A glutamate on a strand, flanked by other acidic residues, is the landmark of this site on a bacterial molybdenum cofactor sulfurase. The binder is a nanobody, numbered sequentially along its chain.

The target, possibly one domain of the enzyme, is: MEYHGLLVLFTVKLLHIYISPEHNYFGHHGKPPGEAPMIEVDEVECVAEKGLVGDRFFGWKEDYKGQVTFFAHEVYERLCEQFQIMGVPPSIFRRNIITKGVDLNTLIGQEFEVQGVRFLGMCECSPCYWMDQAFAEGAEAAMKNNGGLRAKVLSTGALSKES

The starting nanobody is: QVQLVESGGGLVQAGGSLRLSCAASGRGFSTMKMGWFRQAPGKERESVAAIFWSGLVTHYADSVKGRFTISRDNSKNTVYLQMNSLKPEDTAVYYCAAKDLRGGSAIKNYQYWGQGTQVTVSS

Backbone model:
């Protein structure tokens, strides 16, 4: 076996890229405490050991496991079908990168490369405790084992949305 | 509102060097992608180089690779273009531009532009 832990994901598409800016104003309603909106972008800089430029977790702390988060579009589609939900964008899950064409759970503990940027898959994202209210009753349980991937950024580079 | 001001253009002999500067000011530019573009008389404006916030991720047009270097000093809010081994074909008005993270790398997605600075390379 020639490889020593790097998996190059040639066919993975990045359908959406979301960030949550560090400073957002919420003074009008005070709804979900501590939650800033996710903003969709078409390209983003990843900085080694720091995360995504413009995201609230950029440089959050040393060795942070969630410098970037991934979520599978296939899981989003399945949940929408299962609960017959329409008109709710994938940003509801509050993950950074929405992927198509990879099983994210296979990347836990795996060094992988997407669009020339290297990552280390750290662990599954916990299902969002608020999903039953925000998406559909039973959604948190349905996300079991499919909550997404928390990763570290290993190299500096840029990601672009592929639509 | 982001404002961009270029400087450093001029007349130089072929084989010579120039360094262009782009001073940025205003709100919202701190995470912006920056670029240098150029337009020769009668030609379309074209991309020359681009640089992300960190200064480590850069792109160059094939015609300038190995001769031009884009760099960024965030403490001074300034972007530079070091132009070496200049050729008469590099003669153009050079523009600094900035974009936020929306839209791709195409010139149409750059939101803020400087006034331009003339570079003339004599043979």

Every structure and every effect on binding here is computed from a prediction of the interface, and none is measured.

That glutamate is the target's E43, and it starts out in salt bridges with the binder's K33 in CDR1 and K99 in CDR3. CDR2 lies against target E45, while CDR3 runs along target V41 and D42. Each design alters the running best, initially the starting nanobody, and all changes are in the binder.

What happens with R102P and S105A in CDR3, where R102 only grazes target I39, E40 and D42, and S105 grazes target E43? Predicted affinity is lower, and no reliable placement emerges. Such faint contacts explain little, though proline may restrict the loop's shape.

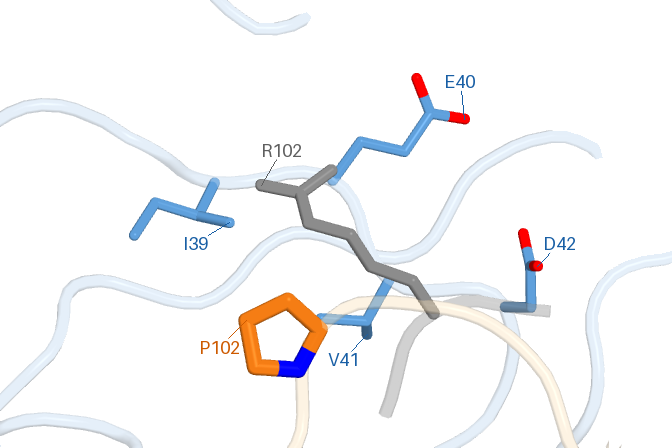
R102P near target I39, E40 and D42, with the old side chain gray, the new one orange and target residues blue. These views use one predicted model apiece and draw its polar contacts as dashes; only those that persist from model to model count as bonds in the text.

How about S54R, L101I and R102G? S54 in CDR2 hydrogen-bonds to target E45, L101 rests on target V41 and pairs its backbone with D42 and E43, and R102 makes little contact. Predicted affinity falls sharply, with no dependable pose. Arginine may be too long for the serine's place, and the other changes could disturb CDR3's backbone pairing.

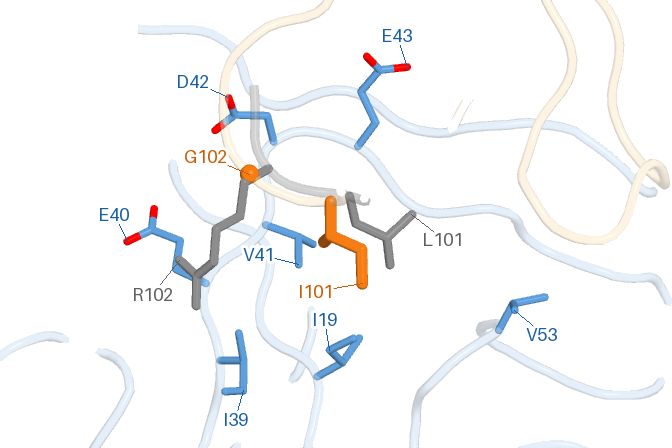
L101I and R102G beside target I39 through E43.

Suppose we make K33G and G104Y, replacing a lysine bridged to target E43 and a glycine that brushes target D42 and E43? The design has much lower predicted affinity and cannot be placed with confidence. Glycine cannot form the salt bridge, and tyrosine may crowd the loop.

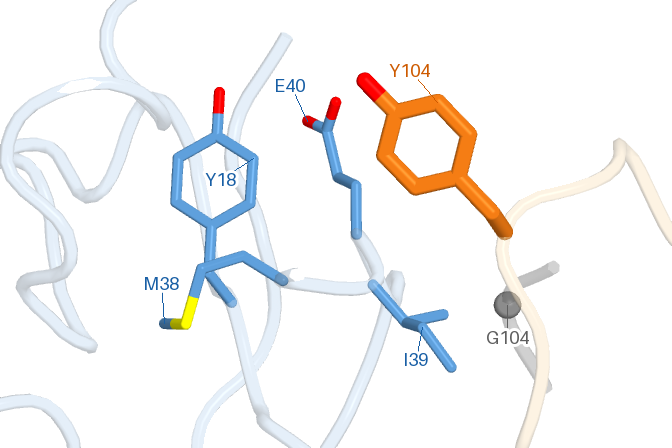
G104Y laid onto the earlier pose, near target Y18, M38, I39 and E40.

And K33S, R102D and G104L, at that same bridging lysine and two lightly touching CDR3 positions? Predicted affinity is far lower, and the pose is uncertain. Two positive charges disappear and a negative one arrives, which probably suits this acidic surface poorly.

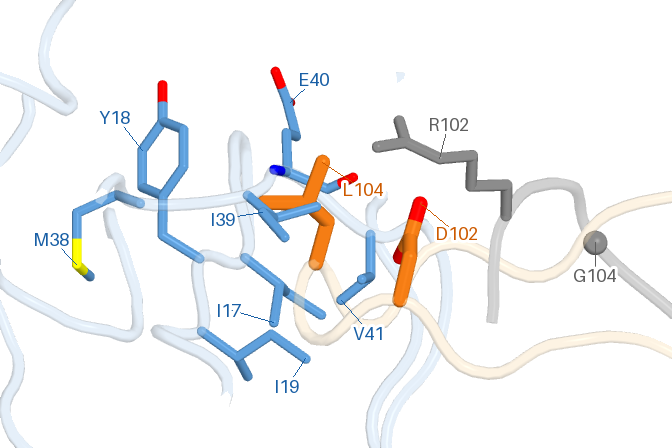
G104L and R102D laid onto the earlier pose, near target Y18, I39 and E40.

What do F52W and G103L do, given that F52 in CDR2 lies against target E43, E45 and A158, and G103's backbone hydrogen-bonds to target D42? They give much lower predicted affinity and no trustworthy pose. Both add bulk, and leucine may deny CDR3 a bend that glycine allows.

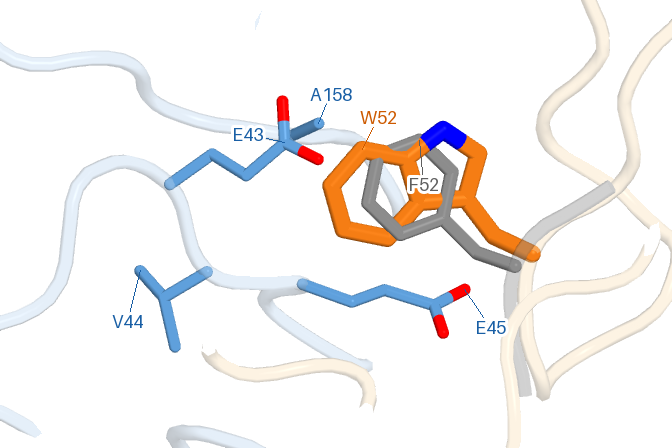
F52W beside target E43, E45 and A158.

Where do W53P, K99R and R102I take us? W53 in CDR2 covers target V53 and F58 and makes a backbone hydrogen bond to E45, K99 bridges to target E43, and R102 sits loosely by target I39. Predicted affinity is higher, and this becomes the running best.

The pose shifts. P53 scarcely reaches target E45, but R99 bridges to both target D42 and E43, and I102 settles on target I39. The backbones of G103 and G104 bond to target E40 and K161 respectively, and L56 moves from target T156 to V47, while T31 and L101 lose some packing. Arginine's broad charged tip plausibly suits neighboring acids, and isoleucine a hydrophobic partner, though no change is tested alone.

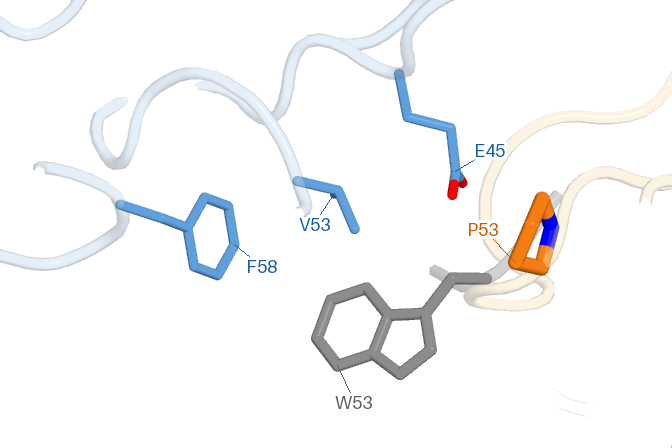
W53P near target E45, V53 and F58.

From here, what of F52W, P53R and L56K in CDR2? F52 lies on target E43, E45 and A158, P53 skims target E45, and L56 rests on target V47. Predicted affinity drops. Yet W52 hydrogen-bonds to target E43, R53 reaches target E45 and V53, and K56 still meets V47, so the contacts do not explain the loss.

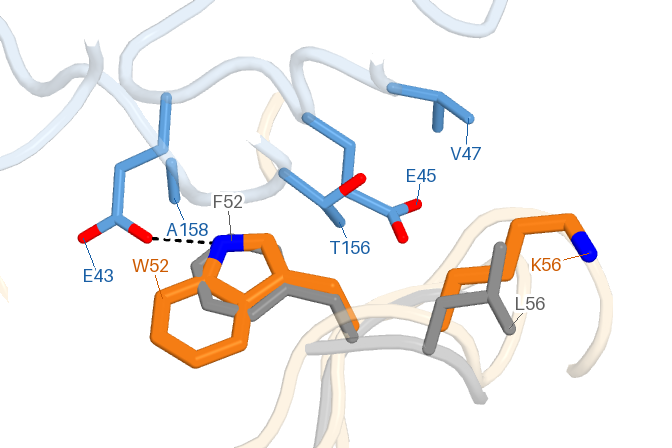
F52W and L56K near target E43, E45, V47 and A158.

Now take P53Y, L56P and S105N: what follows from altering those contacts with target E45 and V47, along with a serine that skims target D42 and K161? The result is far lower predicted affinity, without a credible pose. Moving the proline from 53 to 56 may distort the CDR2 turn.

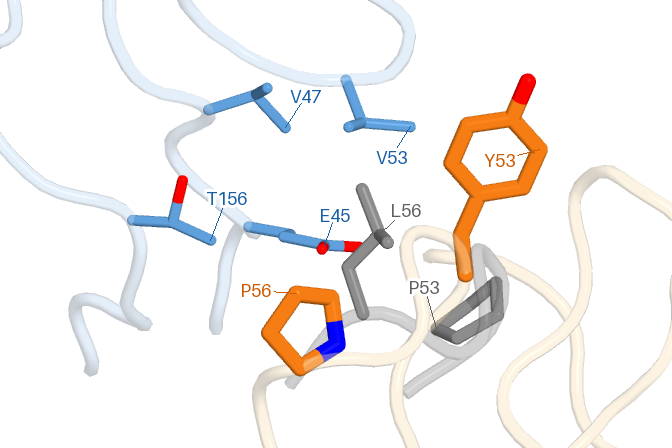
P53Y and L56P near target E45, V47 and V53.

What about R99A and G103E, when R99 bridges to target D42 and E43 and G103 pairs its backbone with target E40? Predicted affinity is much lower, and the binder's position is unresolved. Alanine cannot make those bridges, and the new glutamate would probably be repelled by the target's acids.

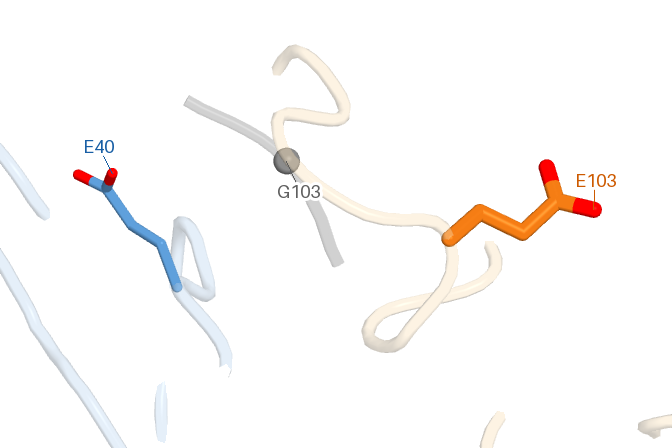
G103E laid onto the earlier pose, beside target E40.

How do D100T and I107E fare, at CDR3 positions that only brush target D42? This design has higher predicted affinity and becomes the running best, carrying both changes forward. T100 still hardly meets D42 and E107 holds no lasting contact, but the binder's K108 now lies against target S160. The benefit may be indirect, through loop shape or the removal of an acid near D42.

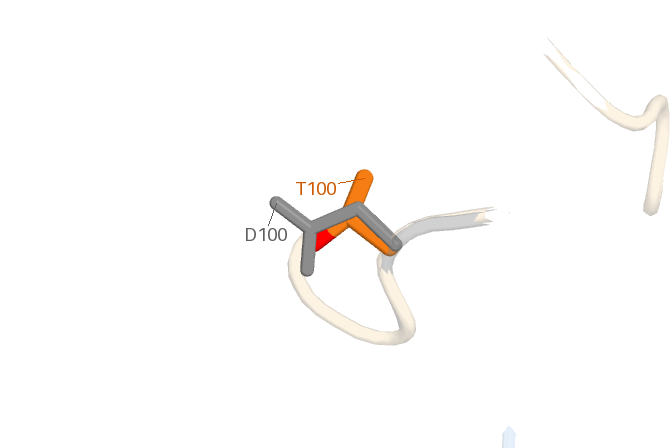
D100T, with no target residue close enough to be drawn.

What would you expect from L101N, G104A and K108L? The backbones of L101 and G104 bond to target D42 and K161 respectively, while K108 lies on target E43 and S160 and hydrogen-bonds to K161's backbone. Predicted affinity comes out lower. Both backbone bonds survive, and N101 adds contacts with target V41 and E43, but L108 touches only target D42. Losing the lysine's charge and hydrogen bond may outweigh the additions.

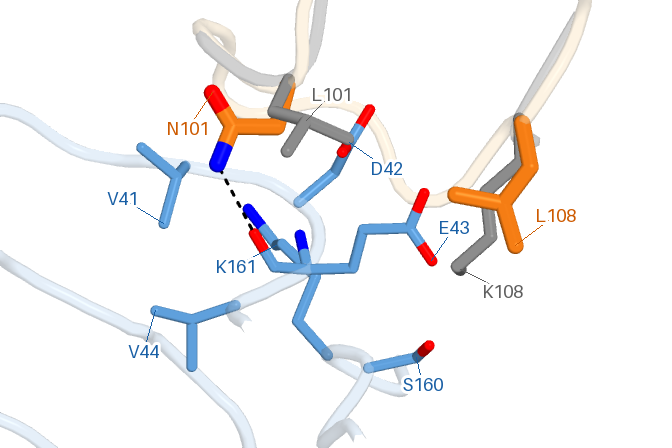
L101N and K108L near target V41, D42, E43, S160 and K161.

And from G104H and A106Q, where G104 bonds to target K161 and A106 grazes the target's tail, K161 to S163? Predicted affinity is about unchanged, so the running best stays. H104 keeps its backbone bond and hydrogen-bonds to target E40, and Q106 engages target E162 and S163, but K108 lets go of target S160 and K161. The gains and losses may simply cancel.

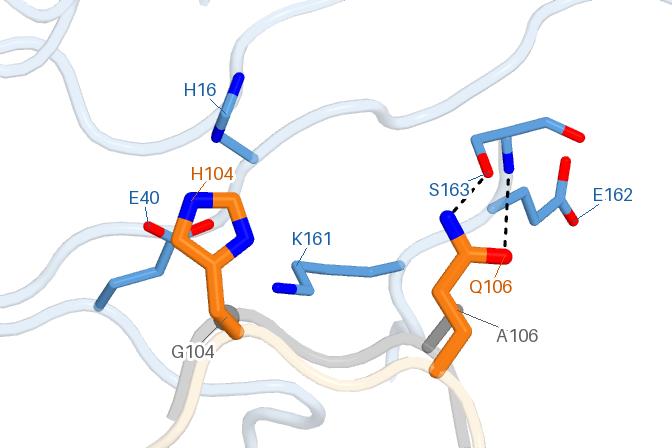
G104H and A106Q near target E40, K161, E162 and S163.

What comes of L56F and L101K, replacing the leucine on target V47 and the one whose backbone pairs with target D42? Predicted affinity falls a long way. In a shifted pose, F56 spreads over target V47, V53 and F58, but K101 loses steady contact, R99 loses its salt bridges and I102 leaves target I39. Extra CDR2 packing seems a poor trade for CDR3's hold.

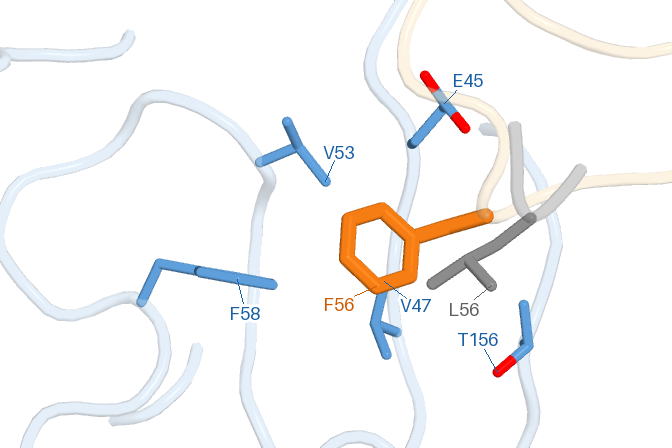
L56F near target E45, V47, V53 and F58.

What if R99K and I102R restore the starting residues, in place of the arginine on target D42 and E43 and the isoleucine on target I39? Predicted affinity is lower. K99 bridges only to E43, R102 makes glancing contact, and the backbone bonds to target E40 and K161 go, although others form with D42 and E43. This suggests that R99 and I102 help as a pair, without telling us their shares.

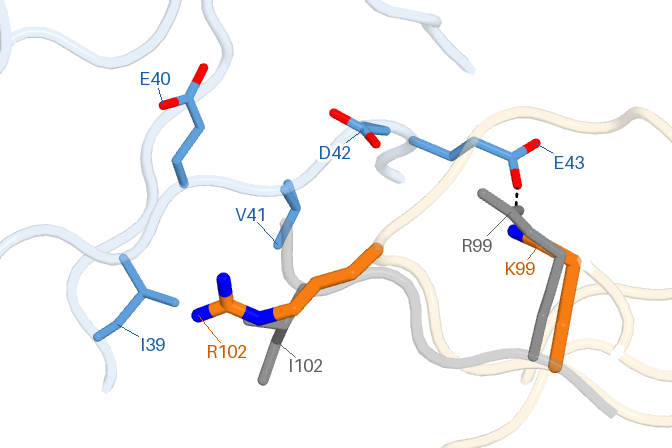
R99K and I102R beside target I39 through E43.

How does the interface take F52Y, S105E and K108Q? F52 lies on target E43, E45 and A158, S105 skims target D42 and K161, and K108 contacts target E43, S160 and K161. Here predicted affinity is far lower. Y52 adds a hydrogen bond to target E43, but E105 brings a like charge close to it, and Q108 has no stable partner. R99 also loses target D42, and I102 target I39. Charge repulsion is a likely contributor.

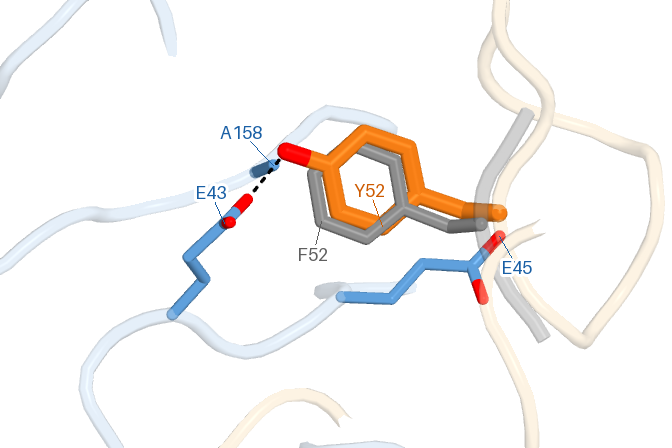
F52Y beside target E43, E45 and A158.

What is the effect of K33H, S54A and I102N, when K33 bridges to target E43, S54 hydrogen-bonds to target E45 and touches V53, and I102 rests on target I39? A large drop in predicted affinity follows. The pose shifts, H33 loses the bridge, A54 keeps the backbone bond to E45 but lacks the hydroxyl, and N102 hardly reaches I39. New CDR2 backbone bonds to E45 apparently cannot replace the lost side-chain interactions.

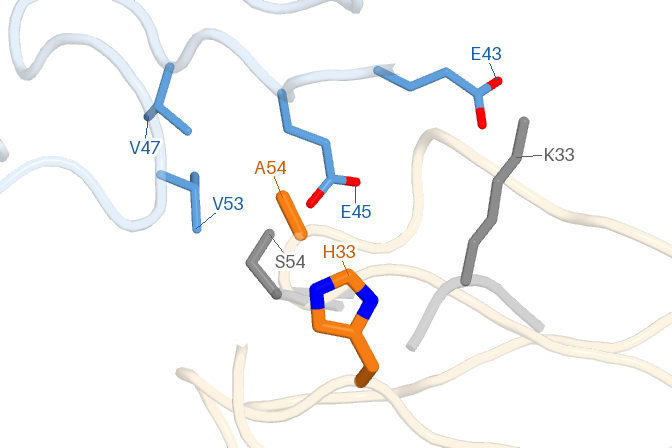
K33H and S54A near target E43, E45, V47 and V53.

And F52K, S54H and K108T, which replace the ring on target E43, E45 and A158, the serine on target E45, and the lysine by target S160 and K161? Predicted affinity is much lower, with no convincing placement. A lysine offered to the acids probably cannot make up for the lost ring and the other altered contacts.

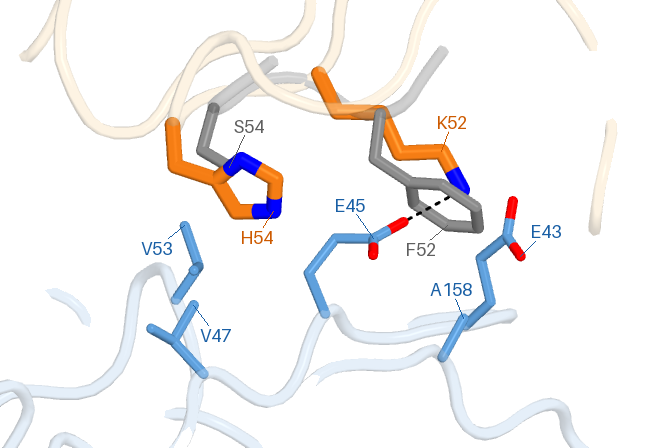
F52K and S54H near target E43, E45, V53 and A158.

The best design overall carries W53P, K99R, D100T, R102I and I107E. Its predicted affinity is far higher than the start's, and its modelled interface is moderately confident.

Its sequence is: QVQLVESGGGLVQAGGSLRLSCAASGRGFSTMKMGWFRQAPGKERESVAAIFPSGLVTHYADSVKGRFTISRDNSKNTVYLQMNSLKPEDTAVYYCAARTLIGGSAEKNYQYWGQGTQVTVSS

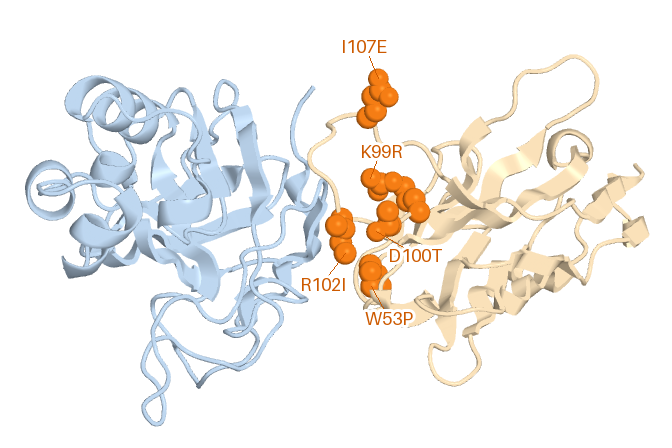
The final complex, with the target pale blue, the binder pale orange and the changed side chains as orange spheres.

So what does this target want? Since the changes come in groups, each preference is an inference. The predictions favor positive side chains around target D42 and E43: lysine at binder 33, arginine at 99, and lysine at 108, which also reaches target S160 and K161. They favor isoleucine at 102 against target I39, and a CDR3 backbone, with leucine at 101 and glycine at 103, that pairs with target E40 and D42. In CDR2 they favor phenylalanine at 52 over target E43, E45 and A158, a small hydrogen-bonding serine at 54 for E45, and leucine at 56 on target V47.

They disfavor removing those positive charges, placing acids at binder 102, 103 or 105, and replacing the glycine at 103, although an acid at 107, clear of the target, is tolerated. Above all, they disfavor extra contacts that come at the cost of CDR3's hold on the acidic stretch.